# Nanobody design against Escherichia coli ribonuclease HII

Target, E. coli ribonuclease HII: MIEFVYPHTHLVAGVDEVGRGPLVGAVVTAAVILDPARPIAGLNDSKKLSEKRRLALCEEIKEKALSWSLGRAEPYEIDELNILHATMLAMQRAVAGLHIAPEYVLIDGNRCPKLPMPSMAVVKGDSRVPEISAASILAKVTRDAEMAALDIVFPQYGFAQHKGYPTAFHLEKLAEYGATEHHRRSFGPVKRALGLAS

Starting nanobody (numbered sequentially along the chain): QVQLQESGGGLVQPGGSLTLSCAASGYTEGVIGRGWFRQAPGKENEGVAAIATYFGGTTYADSVKGRFTISRDNAKDTVYLRMNSLKPEDTAIYYCASKLGGSDRDDGFDYWGQGTQVTVSS

The two are predicted to dock like this:
Amino acid sequence: MIEFVYPHTHLVAGVDEVGRGPLVGAVVTAAVILDPARPIAGLNDSKKLSEKRRLALCEEIKEKALSWSLGRAEPYEIDELNILHATMLAMQRAVAGLHIAPEYVLIDGNRCPKLPMPSMAVVKGDSRVPEISAASILAKVTRDAEMAALDIVFPQYGFAQHKGYPTAFHLEKLAEYGATEHHRRSFGPVKRALGLAS
Amino acid sequence: QVQLQESGGGLVQPGGSLTLSCAASGYTEGVIGRGWFRQAPGKENEGVAAIATYFGGTTYADSVKGRFTISRDNAKDTVYLRMNSLKPEDTAIYYCASKLGGSDRDDGFDYWGQGTQVTVSS
């Protein structure tokens, strides 16, 4: 196993995404530059956070970070580009939205988007790099809120509960009611439901 | 608990405009989504518009797209529904709704206000 070595610069951004697997909604990304003078406890435990704890950390990150930004790629962009490239685009948007330009960018996973500054992919970075952990929290809270909003307008699909993932309930409701404009029409289960709904 | 208070309803002629407001109070830190649904006489509830708390993504029912705009003012904990080009079929009681998150309420409680009447008639 190769040890991750943190870069020797002051302005490091962490980037993560949420929502590659769901059948509906955007893929959401976040970029975060933390402030060493204003440390945030508990970022290392991000995988096992309760929803209440995650919401509290989200507010703390927004207050204490040197800079943060959100990015997204819409269902139509996912359909045109595919999920991999749409995720890369959303990550570029998150980094571009930072008010402070980072000197180095650490990306969760095994692939980097094309960026104008040095970057490195960090496998399981959301548990190993505080900046990536913070980005993971922002992206998760943001996307969950979008699913809650969709659930208000389209209550029959259960979006607030399953977050758009292809559960048995979601697939059943796709068959019964068809796809919304927010569904990712290029994803297999959605294509099948569109054929069945017709 | 989250308390919701709607205002801004009334009687308006077809083609007119109204803006509804929904002020939230109480435990608002746990709210992750806010929006509006309506109930017309003899009809089931219809979701109208919603806005996500953090990124501000908006969603609209097809029946209101291009005519209604949802927005929020986080400093006032208030969500607005600006309704333009109103039609008789928009006549309904409009309810503001909130979606909660958090471990204390992980079953995703929904809260509604008491509703505000919108009547569109010539």

All structures and binding outcomes described here were computed rather than measured.

Trial 1. Gly30Trp and Arg34Phe in CDR1, with Asp104Gln in CDR3, lowered predicted affinity. Gly30 had grazed the target's Leu55 and Arg34 its Ile152, while Asp104 had no consistent contact. The variant could not be placed reliably on the target. The new rings may have been hard to accommodate, but no one mutation could be blamed, and the starting design remained the running best.

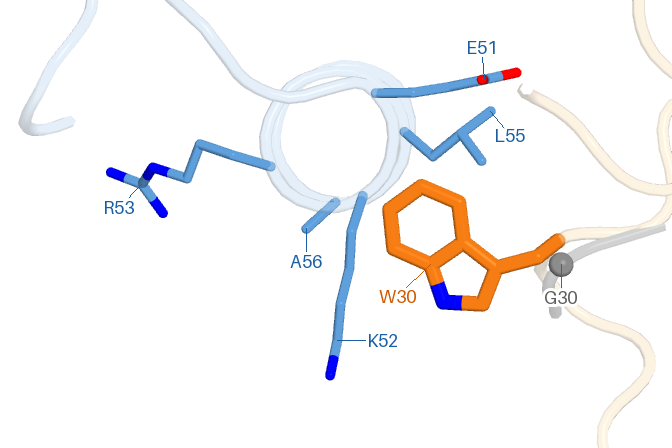
Gly30Trp overlaid on the earlier pose near target Lys52 and Leu55, with the old side chain gray, the new one orange and target residues blue. These views use one predicted model apiece and draw its polar contacts as dashes; the description keeps to bonds found in a majority of the models.

Trial 2. Gly33Arg (CDR1), Thr53Arg (CDR2) and Gly101Ser (CDR3) made a far poorer predicted binder and were dropped. Gly33 had lightly touched target Ala148 and Ile152, Thr53 target Ala145, and Gly101 target Glu51 and Leu55. No dependable pose emerged, perhaps because long, charged arginines suited the nonpolar helix face badly.

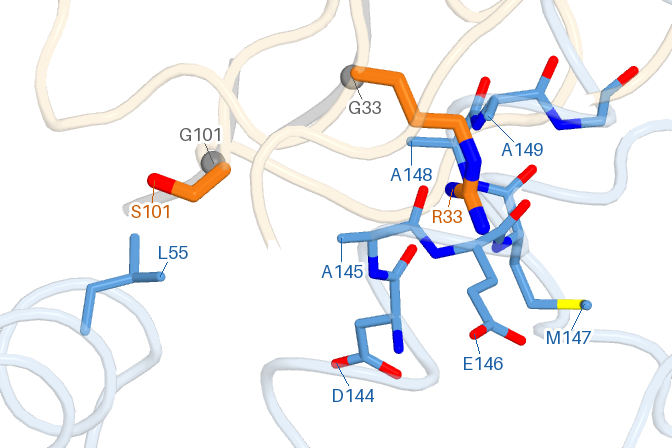
Gly101Ser and Gly33Arg overlaid on the earlier pose near target Leu55, Ala145 and Ala148.

Trial 3. With Ala52Val in CDR2, predicted affinity was lower, so alanine stayed. Its methyl group had rested against target Ala145 and Glu146. Valine adds only two carbons, yet the pose became uncertain, suggesting little room for a branched side chain against this helix.

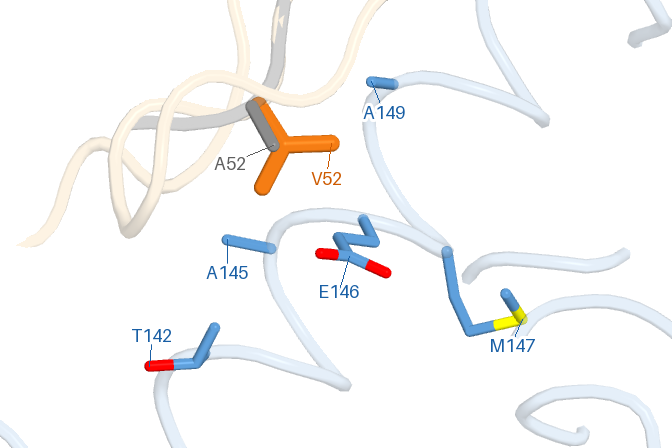
Ala52Val overlaid on the earlier pose beside target Ala145, Glu146 and Ala149.

Trial 4. Ala52Asp also gave a poorer predicted binder and was set aside. Again the model settled on no clear pose. Besides outgrowing alanine, aspartate would have brought a negative charge next to the target's Glu146, a likely source of repulsion.

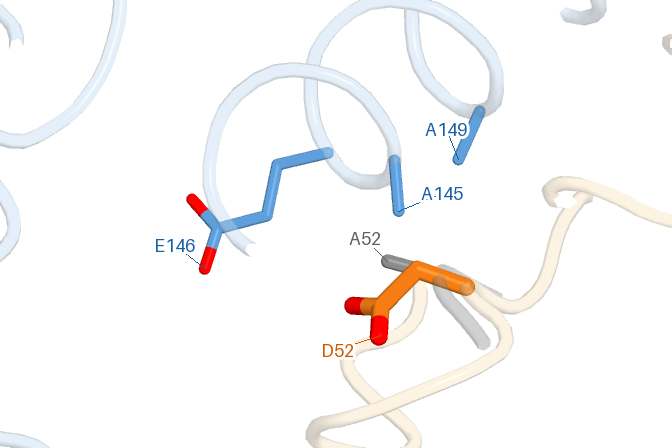
Ala52Asp beside target Ala145, Glu146 and Ala149.

Trial 5. Tyr54Thr and Phe55Asp in CDR2 sharply lowered predicted affinity and were discarded. Tyr54 had lain against target Leu55, Cys58, Val141 and Thr142, and Phe55 against target Leu70, Arg72 and Thr142. Trading both rings for short polar groups probably removed too much nonpolar surface, and no reliable pose remained.

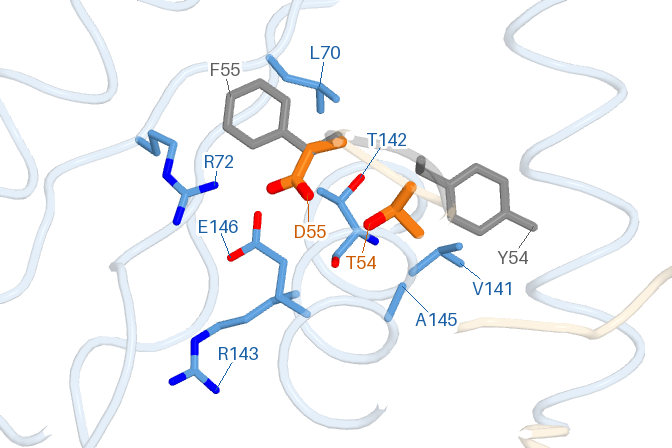
Tyr54Thr and Phe55Asp overlaid on the earlier pose near target Leu70, Arg72, Val141 and Thr142.

Trial 6. Gly101Ala produced a better predicted binder, which became the running best. Glycine had only brushed target Glu51 and Leu55, whereas alanine packed against Leu55. The binder's Lys99 also gained contact with target Ala160. The added methyl plausibly filled a small gap, and may have steadied CDR3 by limiting backbone freedom.

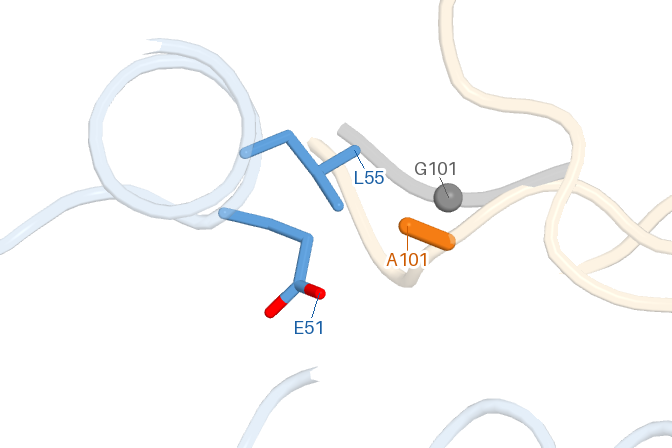
Gly101Ala beside target Glu51 and Leu55.

Trial 7. Predicted affinity was much lower with Arg34Tyr and Phe55Trp, and neither was kept. Arg34 had been just within reach of target Ile152, and Phe55 had rested on target Leu70 and Thr142. The variant lacked a credible pose. Tryptophan's larger ring may not have fitted, though the loss of Arg34 could equally have been responsible.

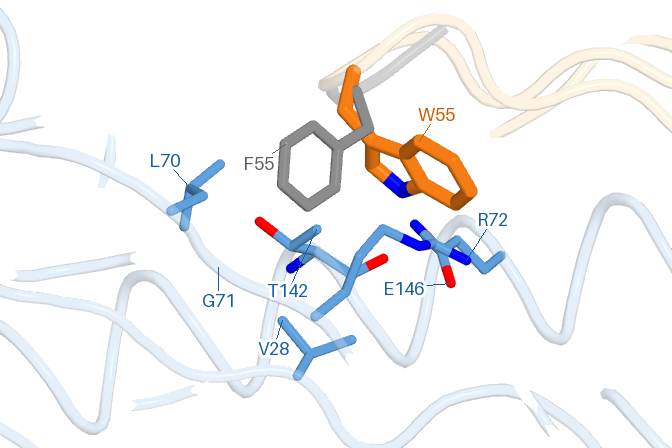
Phe55Trp overlaid on the earlier pose near target Leu70, Arg72 and Thr142.

Trial 8. Ala52Ser with Ser103Asp in CDR3 raised predicted affinity, and both entered the running best. Where Ala52 had packed on target Ala145 and Glu146, serine lightly touched Glu146 and Ala149. Ser103 had made no lasting contact, but aspartate just reached target Ser50 and Lys52. Elsewhere, the binder's Tyr54 shifted from target Leu55 toward Thr142 and Ala145, and its Ala97 met target Ile152. Serine was probably small enough to fit, and Asp103 may have been attracted to Lys52, but their contributions were not separated.

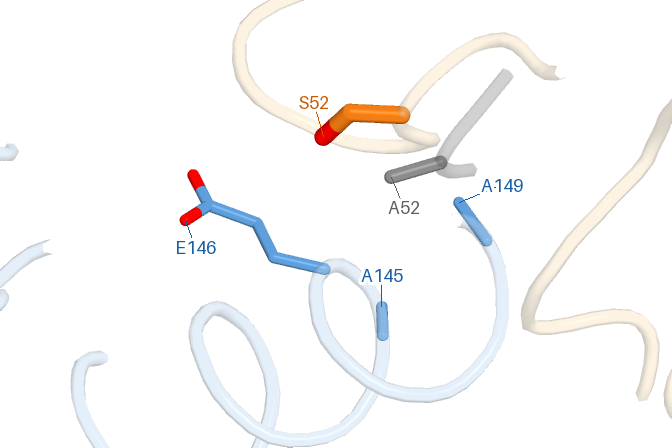
Ala52Ser beside target Ala145, Glu146 and Ala149.

Trial 9. Glu29Lys in CDR1 gave higher predicted affinity and was carried forward. Both side chains merely skimmed target Leu55, so the contacts did not explain the gain. A longer-range effect of the reversed charge on acidic target residues was one possibility.

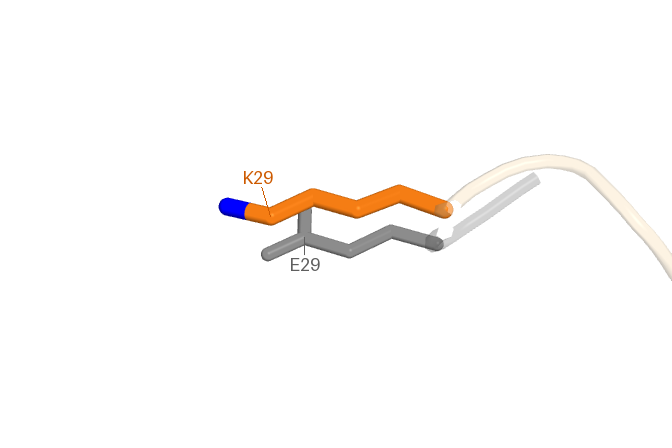
Glu29Lys, with no target residue close enough to be drawn.

Trial 10. Phe55His yielded a much poorer predicted binder, leaving the running best unchanged. Phenylalanine had packed against target Leu70, Arg72 and Thr142, while the histidine variant had no trustworthy pose. This single mutation suggested that a ring alone was not enough, and that the patch favored phenylalanine's size and hydrophobicity.

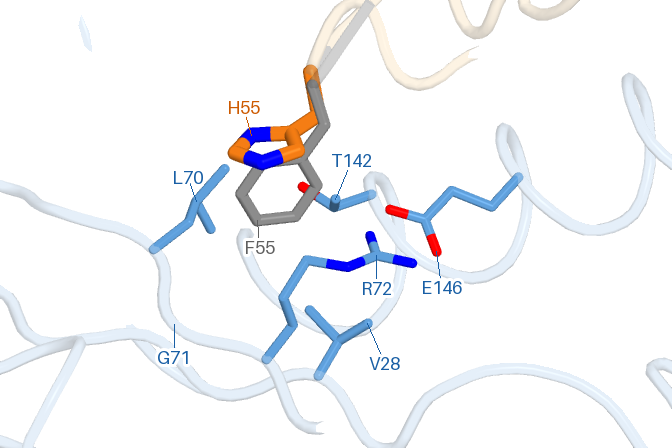
Phe55His near target Leu70, Arg72 and Thr142.

Trial 11. Gly35Glu in CDR1 cut predicted affinity steeply and was rejected. Glycine had made glancing contact with target Ile152, and with glutamate the placement became unreliable. A charged side chain probably had neither room nor a partner beside that hydrophobic residue.

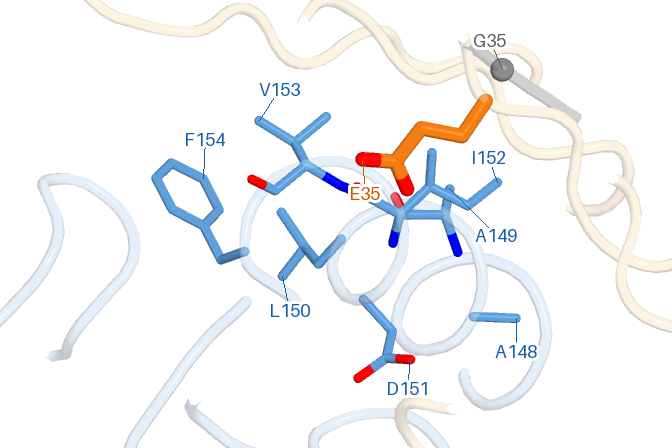
Gly35Glu overlaid on the earlier pose near target Ala149, Asp151 and Ile152.

Trial 12. Ser52Asn, Thr53Asp and the CDR3 mutation Asp107Ser together made a far poorer predicted binder and were not retained. Ser52 had by now been packing against target Glu146, Thr53 had no regular partner, and Asp107 had grazed target Glu51 and Gln161. The pose was left unresolved. Crowding at position 52 would agree with trials 3 and 4, although the other mutations may have contributed.

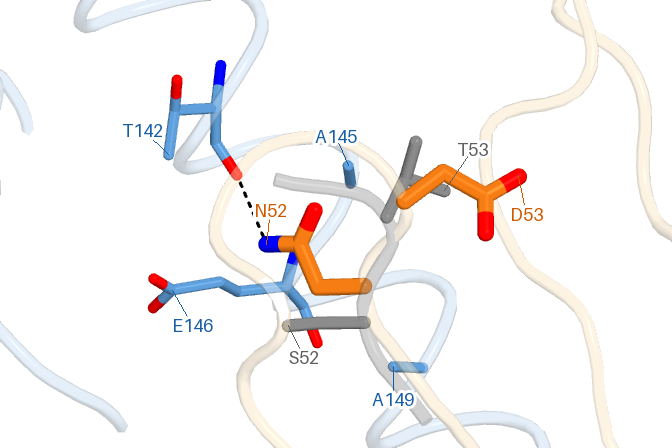
Ser52Asn and Thr53Asp near target Thr142, Ala145 and Glu146.

Trial 13. Gly30Arg with Thr53Asn led to lower predicted affinity, so the running best stood. Arg30 packed on target Leu55, which glycine had only brushed, and the binder's Ser52 gained contact with target Ala145. Position 53 had no steady contact before or after. These contacts did not account for the decline, which might instead have reflected a less favorable loop shape.

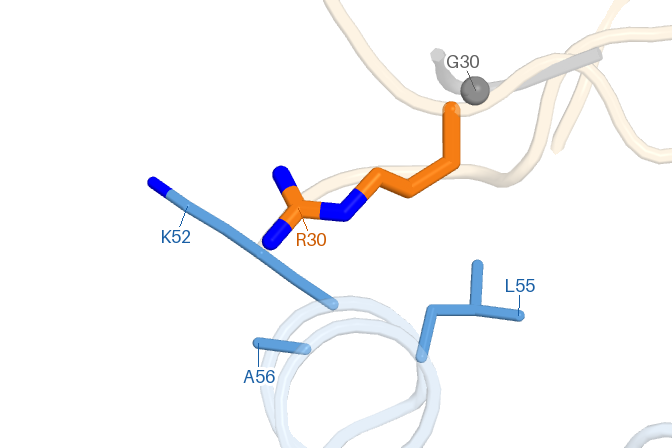
Gly30Arg near target Lys52, Leu55 and Ala56.

Trial 14. Lys99Phe in CDR3 lowered predicted affinity greatly and was dropped. Lysine had packed against target Ala148, Asp151 and Ile152 while forming a salt bridge with Asp151. Phenylalanine offered nonpolar surface but no charge to pair with the aspartate, a likely reason why no convincing pose was found.

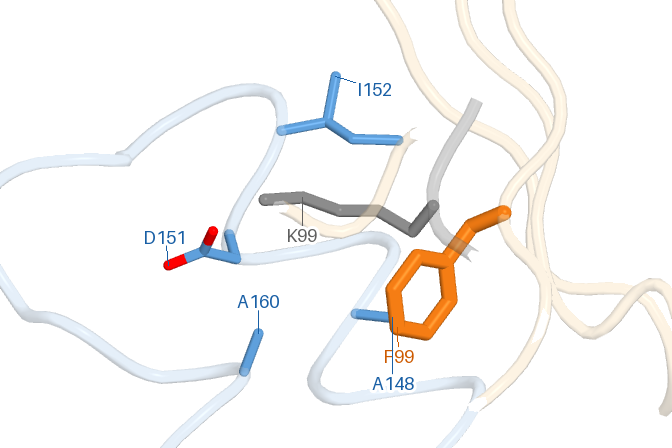
Lys99Phe near target Ala148, Asp151, Ile152 and Ala160.

Trial 15. Tyr54Leu and Asp103Leu resulted in a far poorer predicted binder and were discarded. Leu54 kept tyrosine's contacts with target Val141 and Ala145 but lost Thr142. Leu103 gave up the light contacts with target Ser50 and Lys52, and the binder's Ser52 switched from target Glu146 to Ala145. Either the lost ring or the lost charge could have been costly.

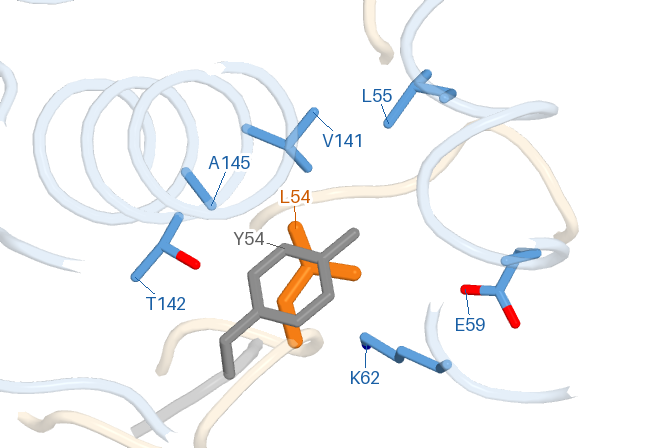
Tyr54Leu near target Val141, Thr142 and Ala145.

Trial 16. With Lys99Gln, predicted affinity was much lower, and lysine was retained. The variant could not be positioned with confidence. Glutamine can form hydrogen bonds, but it is shorter and neutral. Taken with trial 14, this pointed to the salt bridge with target Asp151 as an important anchor.

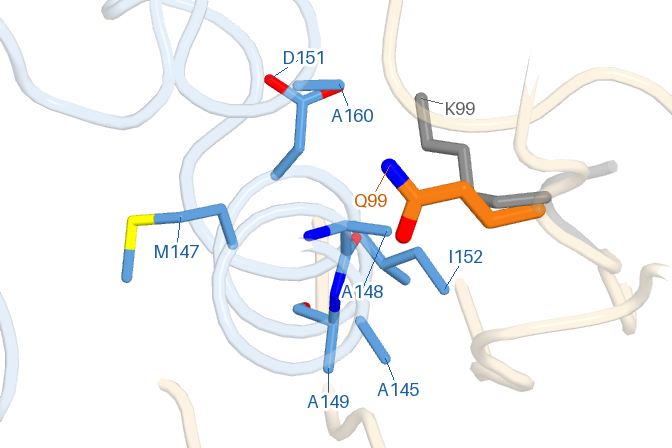
Lys99Gln overlaid on the earlier pose near target Ala148, Asp151 and Ile152.

Trial 17. Ile32Leu (CDR1), Gly57Phe (CDR2) and Asp106Gly (CDR3) gave a better predicted binder, and all joined the running best. Leu32 kept isoleucine's contacts with target Leu55, Ala145 and Ala148. Positions 57 and 106 had lacked stable contacts, but Phe57 now packed against target Glu146, Ala149, Leu150 and His182, and Gly106 grazed target Glu51. The binder's Tyr54 gained a hydrogen bond to target Glu59 and left Ala145, which the binder's Ser52 picked up. The binder's Thr59 exchanged packing on target His182 for a hydrogen bond. The new aromatic contact was an attractive explanation, as was removing a negative charge near Glu51, but neither was tested alone.

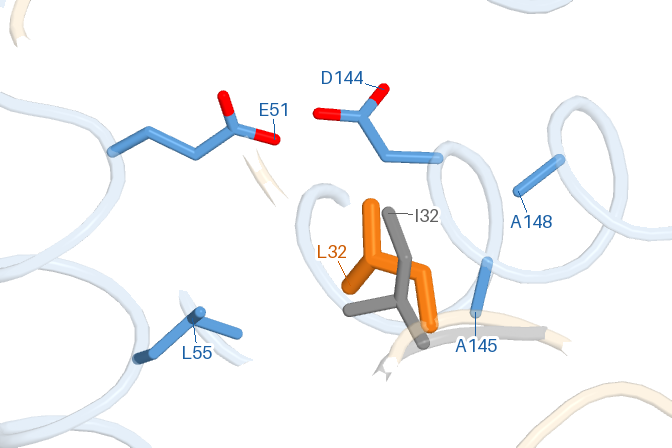
Ile32Leu near target Leu55, Ala145 and Ala148.

Trial 18. Ala50Trp in CDR2 made predicted affinity far lower and was not kept. Tryptophan touched target Ala149 and Ile152 as alanine had, but the pose shifted. The binder's Phe37 and Phe109 reached target Ile152, while its Leu32 lost target Ala148 and its Ser52 lost target Ala145 and Glu146. Its Asp104 also came close to the like-charged target Glu51. The bulky ring seemed to have levered the nanobody out of its fit.

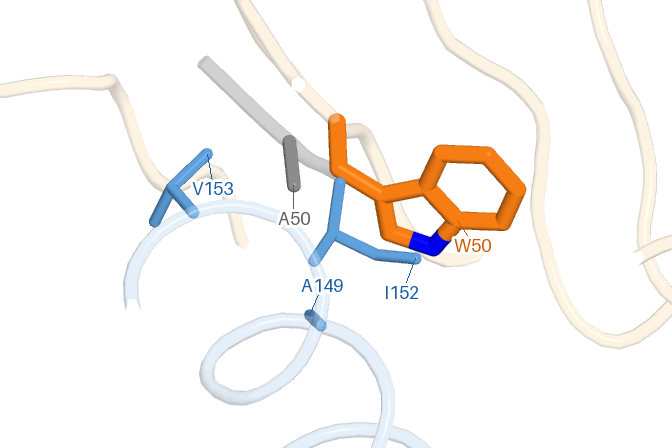
Ala50Trp beside target Ala149, Ile152 and Val153.

The best design overall came from trial 17 and carried Glu29Lys, Ile32Leu, Ala52Ser, Gly57Phe, Gly101Ala, Ser103Asp and Asp106Gly. It was a far better predicted binder than the start, with a confidently modelled interface.

Final nanobody: QVQLQESGGGLVQPGGSLTLSCAASGYTKGVLGRGWFRQAPGKENEGVAAISTYFGFTTYADSVKGRFTISRDNAKDTVYLRMNSLKPEDTAIYYCASKLAGDDRGDGFDYWGQGTQVTVSS

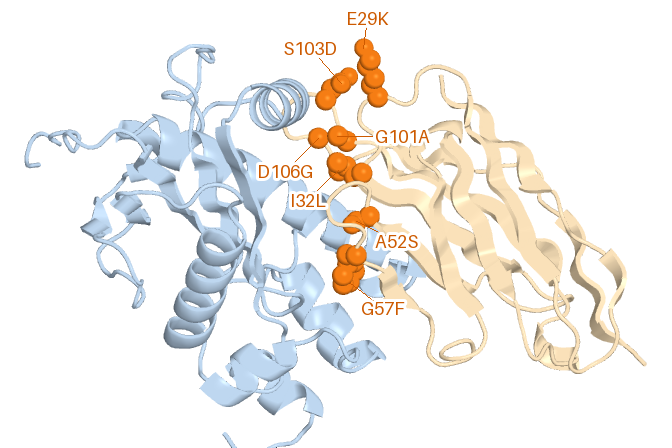
The final complex, with the target pale blue, the binder pale orange and side chains that differ from the start shown as orange spheres.

The predictions favored a close fit against the target helix bearing Ala145, Ala148, Ala149 and Ile152. On the binder, that meant glycine at 35, small side chains at 50 and 52, an aliphatic residue at 32, and lysine at 99 to pair with target Asp151. Aromatic rings covered the neighboring patches: Tyr54 on target Leu55, Val141 and Thr142, Phe55 on target Leu70 and Arg72, and Phe57 on target Ala149, Leu150 and His182.

At the edges, the predictions favored lysine at binder position 29 and alanine at 101, which finally packed on target Glu51 beside a backbone hydrogen bond from the binder's Gly102. The final model also held hydrogen bonds from binder Tyr54 to target Glu59 and from binder Thr59 to target His182. Framework Lys65 formed a salt bridge with target Glu181, despite the binder's like-charged Asp62 nearby. The mutations to avoid, by these predictions, were those that added bulk or negative charge at the small positions facing the helix, removed the charge at 99, or replaced the rings at 54 and 55.